Student: The target is the contractile injection system tube protein N-terminal domain-containing protein from a Planctomycetota bacterium.

Target sequence: MQENLNELVKAELTHLDTLETVTVDWNPNKYTVSKRRQLTAAGMRGASPAPCEEHFSTQLFLDSTRRAPQERNLRELAQKLEGWMDADSAAGLPPRIVFLWGPFRFAGYIEQLDEEWVRFDPDGTPVRGFIQLQMRG

Starting minibinder: MSKKEIIVEEITAEVLENHMGVNPETMLELAKKYMDEYDYPHDDDDDDIKDIMNRVYDALFESQ

Structure prediction before any mutation:
């Protein structure tokens, strides 16, 4: 009989260059992995493998209601994640980002972040919500 | 206990007993399921769904 083991392993999102990590406050209910390979004439002849497109999506639950006042504004965390979408001007590429949850690992680039805030402090600061994450491998 | 409190307790118990994760769609479905089971109207008062869900999240954190 399994007891609470899944609750001890939390999903994480990590910036591979800085190793900065964002950990969910409660694990997601699901995630979606899709993989598609377009066949080209060169790939069908075996000259080189056809490209493979991988996509990943999930929703990150964040709750700052128990955090110190300086850490309660979840918009600041969301803006940090938005910054992870930007290309490094020196390299011209966005950073590689890893989603890790137990045995599952997906590395790629963030393509989309949608924010849904469901609880606010009296001054309008969001303190609970979901970020819809979409990534390309 | 009021109907709302019973609904919050039922949802919280289901999440904990089944080791469920959360997402907005699943949590909305659970709220509507238990509101229907207890004849608690939800087509006319979206604020009650939000209140129920926030009380569930509070209870989940207190269980840790």
């Amino acid at each position: 009989m399994q007891e609470n083991l899944n609750e001890l392993v939390k999903a994480e999102l990590t910036h591979l260059d800085t190793l900065e990590t964002v950990t969910v406050d409660w694990n997601p209910n699901k995630y979606t992995v899709s993989k598609r390979r377009q066949l080209t004439a060169a790939g069908m002849r075996g000259a080189s493998p056809a490209p493979c497109e991988e996509h990943f999506s999930t929703q990150l639950f964040l709750d700052s209601t128990r955090r110190a006042p300086q850490e309660r504004n979840l918009r600041e965390l969301a803006q940090k994640l938005e910054g992870w979408m930007d290309a490094d001007s020196a390299a011209g590429l966005p950073p590689r980002i890893v989603f890790l949850w137990g045995p599952f690992r997906f590395a790629g680039y963030i393509e989309q972040l949608d924010e849904e805030w469901v609880r606010f402090d009296p001054d309008g600061t969001p303190v609970r919500g979901f970020i819809q994450l979409q990534m390309r491998g | 206990m009021s109907k709302k409190e019973i609904i919050v307790e039922e949802i919280t118990a289901e999440v904990l007993e089944n080791h469920m994760g959360v997402n907005p769609e699943t949590m909305l479905e659970l709220a509507k399921k238990y509101m229907d089971e207890y004849d608690y109207p939800h087509d006319d008062d979206d604020d009650d769904i939000k209140d129920i869900m926030n009380r569930v999240y509070d209870a989940l954190f207190e269980s840790q």

Tutor: Every structure and binding outcome here is a computer prediction, not a measurement.

Student: Would mutating the binder with Leu16Met/Gly21Ser/Asp58Gly/Gln64Asp strengthen its grip on the target?

Tutor: No, the predicted grip is far weaker, so the starting design stays. There, binder Leu16 and Gln64 rest against target Trp26, the backbone of binder Gly21 hydrogen-bonds to target Asn29, and Asp58 in the binder's third helix forms salt bridges with target Arg119 and Arg128. The variant cannot be placed reliably. Losing that negative charge may hurt, but no mutation can be blamed individually.

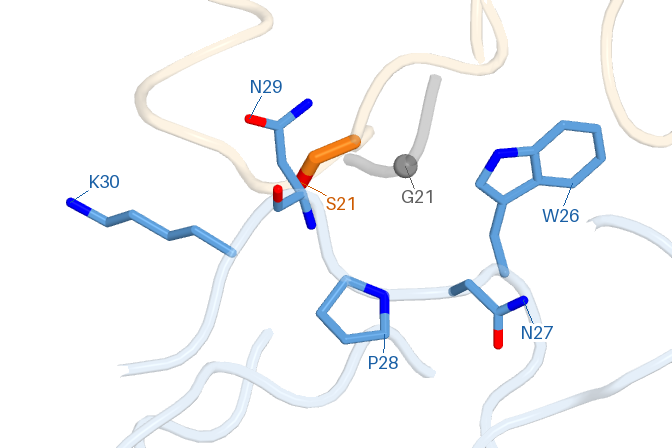
Gly21Ser overlaid on the earlier pose near target Trp26 and Asn29, with the old side chain gray, the new one orange and target residues blue. Here and below, any dashes link polar atoms that lie close in one sampled model; some don't hold up in repeat predictions, and the text doesn't count them.

Student: Which better describes the Glu62Asp variant, a stronger binder or a weaker one?

Tutor: A stronger binder in the prediction, and it becomes the best design so far. Glu62, in the binder's third helix, only grazes target Arg66, whereas aspartate forms a salt bridge with it. The shorter side chain probably positions the charge better. Nearby, binder Gln64 gains a hydrogen bond to the backbone of target Asp25, while binder Phe61 loses its contact with that aspartate and its backbone hydrogen bond to the arginine.

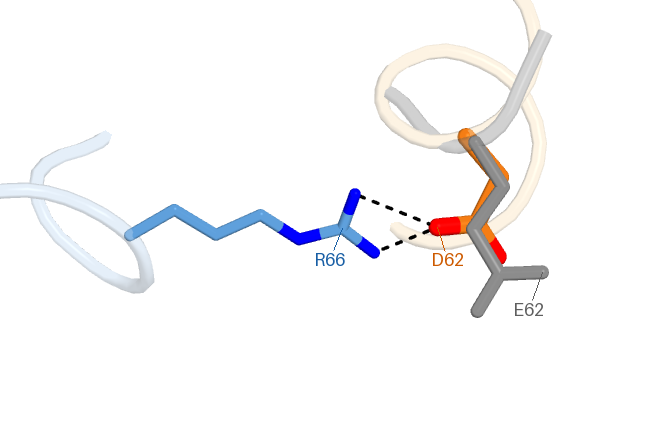
Glu62Asp beside target Arg66.

Student: Is the Asn54His variant stronger or weaker than that design?

Tutor: Far weaker, as modelled. Asn54, in the binder's third helix, hydrogen-bonds to target Arg128 and the backbone of target Val118. Histidine gives no dependable bound structure in this background, so the contacts cannot tell us why.

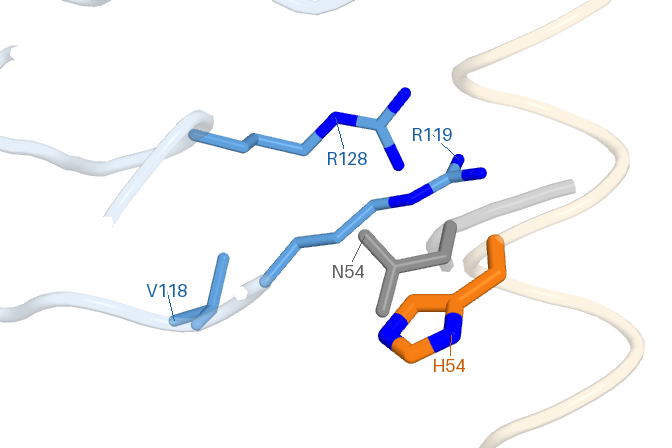
Asn54His with target Val118, Arg119 and Arg128.

Student: Does Leu60Tyr undermine what the best design so far does well?

Tutor: Yes, predicted binding falls sharply. Leu60, on the same binder helix, lies against target Trp26, and the tyrosine variant finds no convincing position on the target. A larger ring with a polar tip may not fit where leucine does.

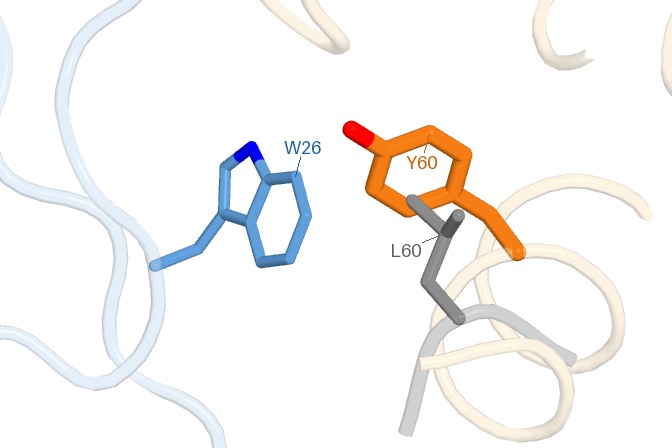
Leu60Tyr beside target Trp26.

Student: True or false: Leu16Tyr/Thr26Glu/Asn54Phe/Tyr57Phe would cost some binding.

Tutor: True, and the predicted loss is large. Beforehand, binder Thr26 hydrogen-bonds to target Asn29, and binder Tyr57 sits against target Phe61, Arg128 and Phe130. Afterwards, the whole arrangement is uncertain. Phenylalanine cannot make the side-chain hydrogen bonds of binder Asn54, which is one possible cause among these changes.

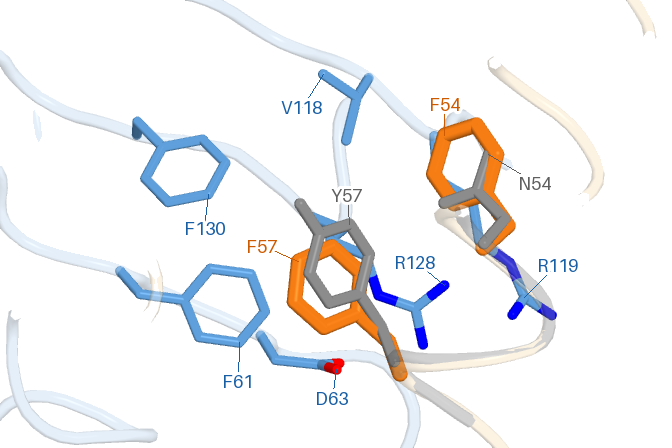
Asn54Phe/Tyr57Phe overlaid on the earlier pose near target Phe61, Val118, Arg128 and Phe130.

Student: Would Val22Ile/Phe61Leu strengthen the grip?

Tutor: Yes, predicted binding is far stronger, and both mutations are carried forward. In a binder loop, Ile22 keeps valine's contacts with target Trp26, Phe61 and Phe130, and its backbone hydrogen bonds with target Asn27 and Asn29. Binder Leu61, like the phenylalanine it replaces, touches target Asp63 and Arg66, and binder Asp58 gains a salt bridge to that arginine. Isoleucine may fill the aromatic patch better, and leucine may leave room for the charges to pair, but this trial cannot separate them.

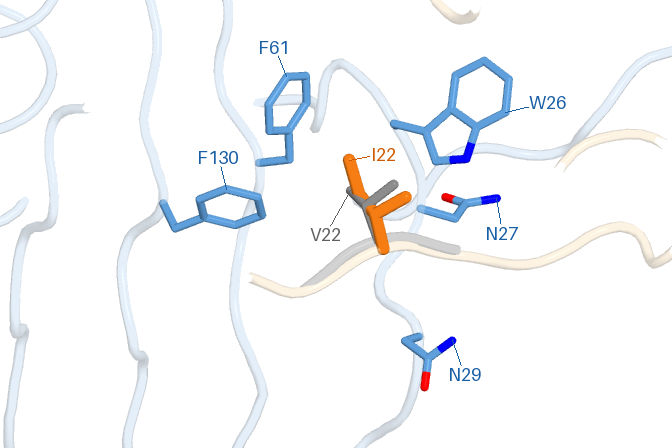
Val22Ile among target Trp26, Phe61 and Phe130.

Student: Which describes Asn23Gly better, stronger or weaker?

Tutor: Neither; it is predicted to bind equivalently and is not kept. Asn23, in the binder's loop, touches target Asn29 and Gln59. Glycine hardly reaches them, and binder Gly21 loses its hydrogen bond to target Asn29, suggesting these contacts are dispensable.

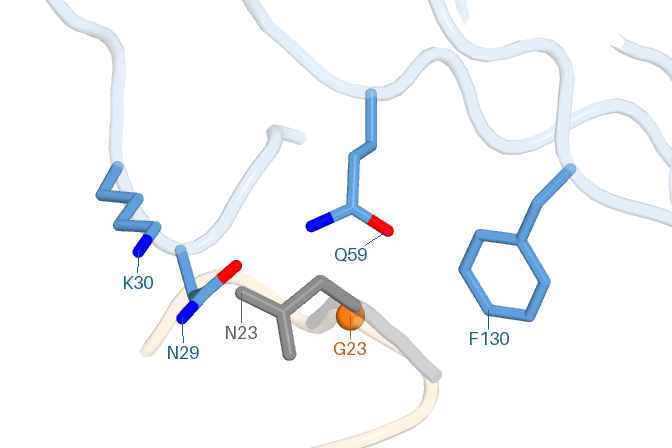
Asn23Gly near target Asn29, Gln59 and Phe130.

Student: Is His19Asn/Asn54His a stronger or weaker binder than the best design so far?

Tutor: Neither, about on par in the prediction, so it is set aside. In the binder's loop, Asn19 gains a contact with target Leu8. Binder His54 keeps hydrogen bonds to target Arg128 and the target's Val118 backbone. The histidine that was so costly earlier is tolerated here, perhaps because the surrounding interface has changed.

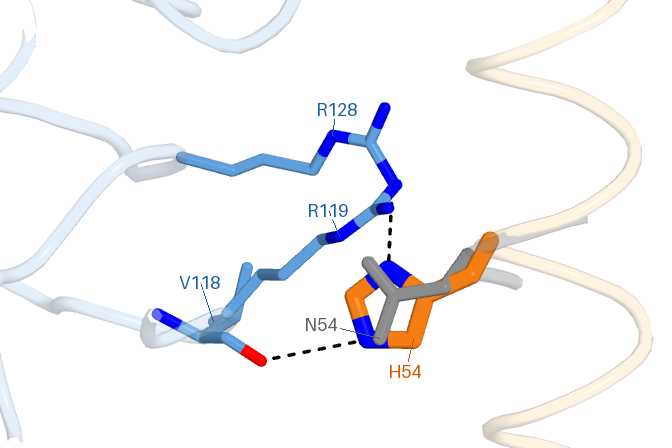
Asn54His near target Val118, Arg119 and Arg128.

Student: Does Leu16Ile undermine the design?

Tutor: No, predicted binding keeps pace, though leucine stays. Leu16, in the binder's first helix, touches target Trp26, while isoleucine makes no lasting contact. That interaction seems to contribute little.

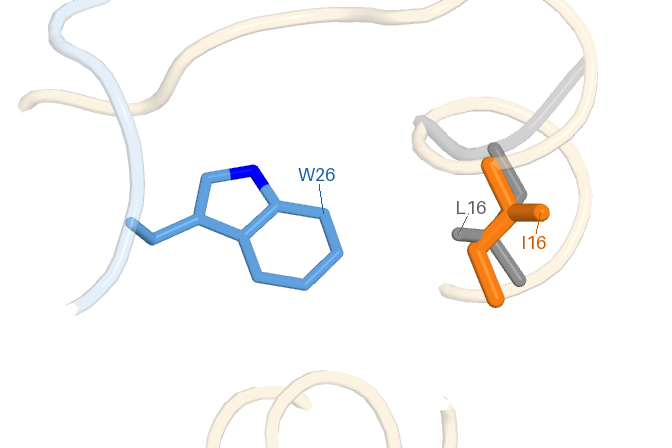
Leu16Ile near target Trp26.

Student: True or false: Asp46Ser would cost some binding.

Tutor: False; computed binding is about the same, and the mutation is not adopted. Neither residue at this binder loop position engages the target, which probably explains it.

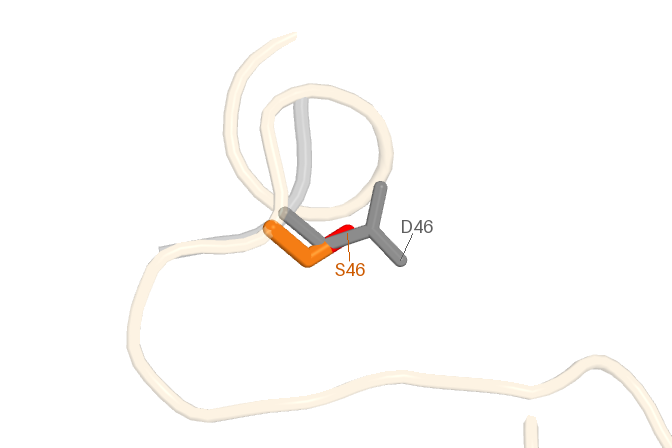
Asp46Ser, with no target residue close enough to be drawn.

Student: Would Ser2Thr/Asn54His strengthen the grip?

Tutor: No, predicted binding stays roughly where it is, and the best design so far stands. Binder position 2 has no stable target contact either way. Binder His54 again hydrogen-bonds to target Val118 and Arg128, and leans on target Val118 and Arg119. Its tolerance evidently does not require His19Asn, so the Val22Ile/Phe61Leu background is the likelier explanation.

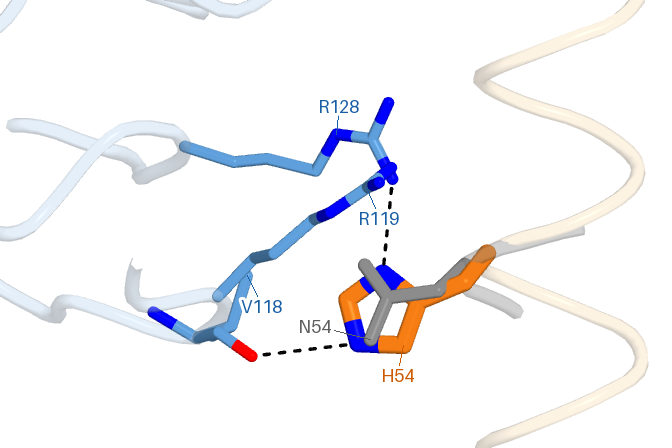
Asn54His beside target Val118, Arg119 and Arg128.

Student: Which better describes Asn54Arg/Tyr57Ile, a stronger binder or a weaker one?

Tutor: A far weaker one by prediction, with no trustworthy bound arrangement. Arginine would replace a neutral hydrogen-bonding group with a positive charge beside target Arg119 and Arg128. Isoleucine removes the ring lying against target Phe61 and Phe130. Either or both could be responsible.

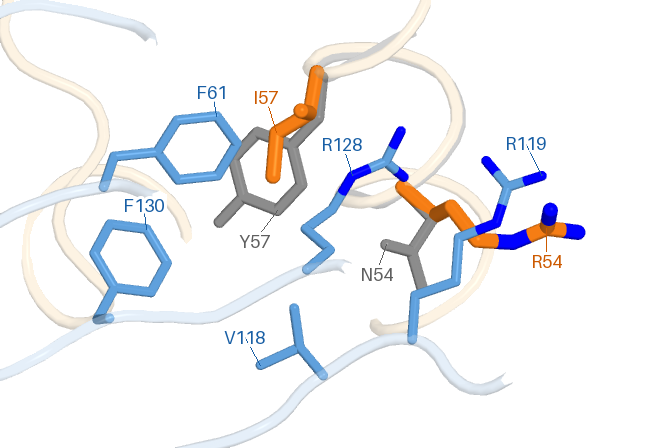
Asn54Arg/Tyr57Ile overlaid on the earlier pose near target Phe61, Arg119, Arg128 and Phe130.

Student: Is the Leu61Trp variant stronger or weaker?

Tutor: Far weaker, as computed. Tryptophan keeps leucine's contacts with target Asp63 and Arg66 and even hydrogen-bonds to the aspartate, but binder Asp58 loses its salt bridge to target Arg66. That bridge is also absent with phenylalanine at binder position 61, so a bulky ring may interfere with it.

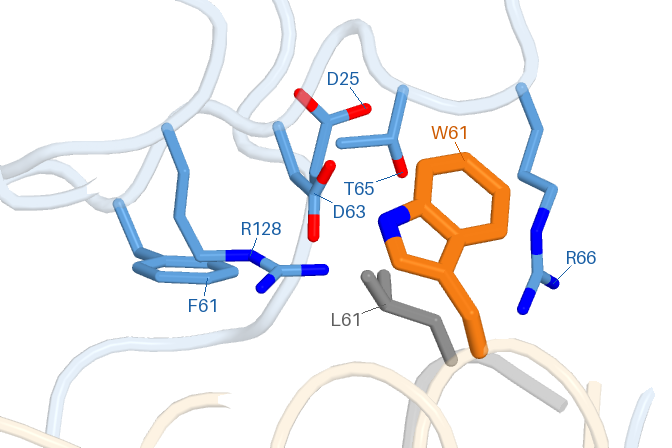
Leu61Trp among target Asp25, Phe61, Asp63 and Arg66.

Student: Does Gly21Asp/Asn23Gly/Asn54His/Tyr57Trp undermine what already works?

Tutor: No, it builds on it, with stronger predicted binding, and becomes the best design so far. Binder Asp21 hydrogen-bonds to target Gln59, replacing glycine's backbone bond to target Asn29, while binder Gly23 makes only glancing contact. Binder His54 retains hydrogen bonds to target Val118 and Arg128. The broader ring of binder Trp57 trades target Phe61 for Val118, staying against target Arg128 and Phe130.

Elsewhere, binder Leu61 now reaches target Asp25 and Phe61, and binder Gln64 reaches target Leu8, although binder Met20 and Ile22 lose their backbone hydrogen bonds to the target. Asn23Gly and Asn54His bring no gain in earlier trials, which hints at the other two mutations, but neither is tested alone.

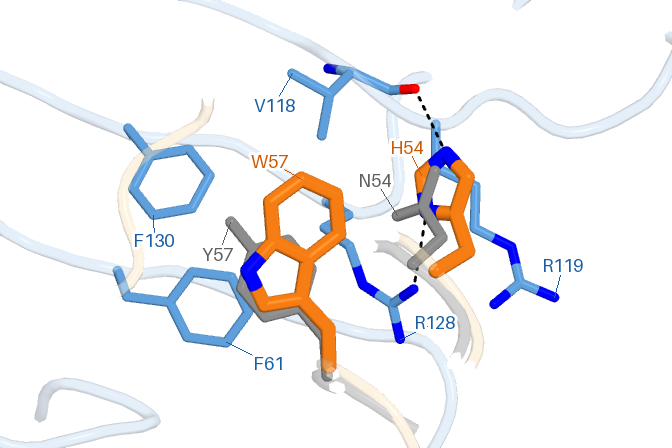
Asn54His/Tyr57Trp with target Phe61, Val118, Arg119, Arg128 and Phe130.

Student: True or false: His19Asn/Ile22Val/Asp44Glu/Trp57Tyr would cost some binding.

Tutor: True, predicted binding drops, so the set is discarded. Binder Val22 keeps target Trp26 but loses isoleucine's reach to target Phe61 and Phe130. Binder Tyr57 touches target Phe61 instead of Val118, and binder Asp58 loses its bridge to target Arg66. Binder Asn19 settles against target Asn29, while binder position 44 stays out of contact. The smaller side chains at 22 and 57 plausibly cover the surface less well, though their effects are not separated.

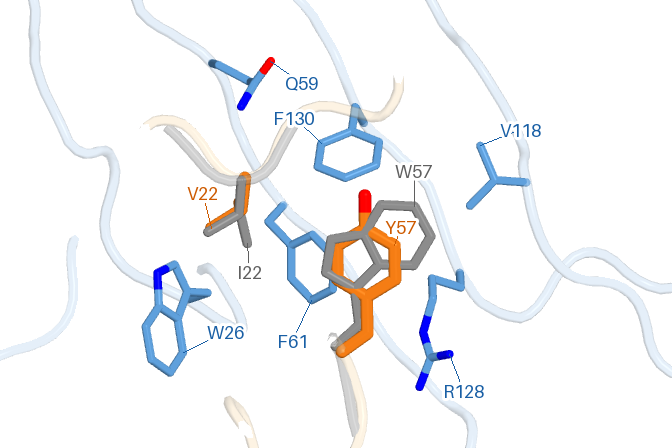
Ile22Val/Trp57Tyr near target Trp26, Phe61, Val118 and Phe130.

Student: Would Asp62Tyr strengthen the grip?

Tutor: No, it weakens the predicted grip. Tyrosine rests against target Arg66 but cannot replace aspartate's salt bridge, and binder Asp58 and Leu61 also lose their hold on that arginine. Together with Glu62Asp, this suggests that a short acidic side chain suits the position.

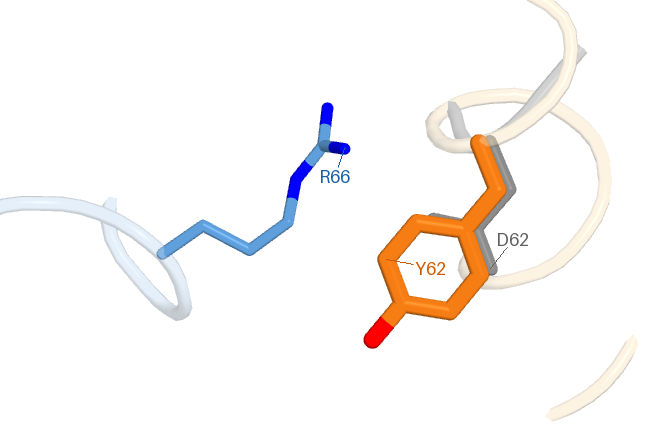
Asp62Tyr beside target Arg66.

Student: Which describes His19Arg/Gln64Lys better, stronger or weaker?

Tutor: Weaker, in the prediction. Gln64, at the binder's end, touches target Leu8 and Trp26 and hydrogen-bonds to target Lys10 and the backbone of target Asp25. Lysine keeps none of this, perhaps because target Lys10 repels it. Binder position 19 only brushes target Asn29 either way, so Gln64Lys is the likelier cause, though it is not isolated.

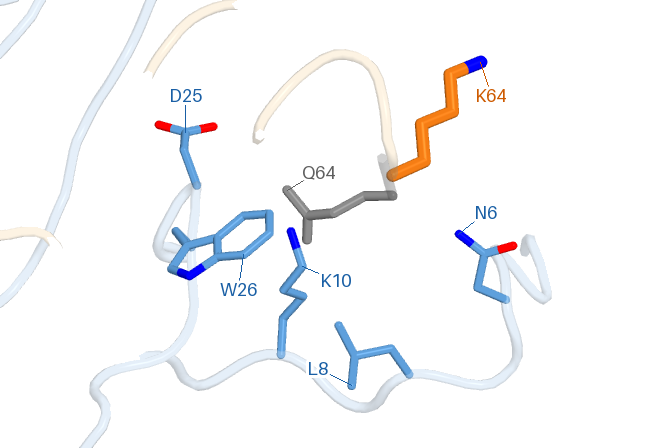
Gln64Lys near target Leu8, Lys10, Asp25 and Trp26.

Student: Which design is best overall?

Tutor: The one carrying Gly21Asp/Val22Ile/Asn23Gly/Asn54His/Tyr57Trp/Phe61Leu/Glu62Asp. It is predicted to bind far better than the start, with a confidently modelled interface.

Its sequence: MSKKEIIVEEITAEVLENHMDIGPETMLELAKKYMDEYDYPHDDDDDDIKDIMHRVWDALLDSQ

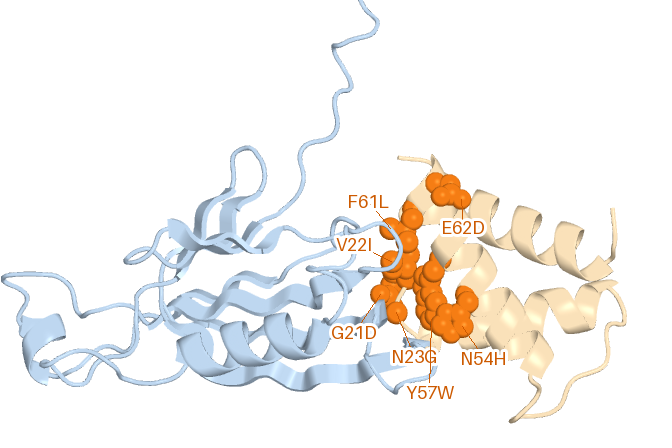
The whole final complex, with the target pale blue, the binder pale orange and side chains that differ from the start as orange spheres.

Student: What does this target want from a binder?

Tutor: The predictions favor hydrophobic cover for target Trp26, Phe61, Val118 and Phe130, supplied by binder Ile22, Trp57, Leu60 and Leu61. They also favor acids facing the target's arginines: binder Asp58 pairs with target Arg66, Arg119 and Arg128, and binder Asp62 with target Arg66. Hydrogen bonds complete the interface, from binder Asp21 to target Gln59, from binder Gln64 to target Lys10 and Asp25, and from binder position 54 to target Val118 and Arg128. Asparagine serves at 54, as does histidine in a suitable background.

On the binder, the predictions argue against large rings at 60, 61 and 62. Less certainly, since these changes come in combinations, they discourage shrinking 22 and 57, removing the acid at 58, and placing a positive charge at 54 or 64.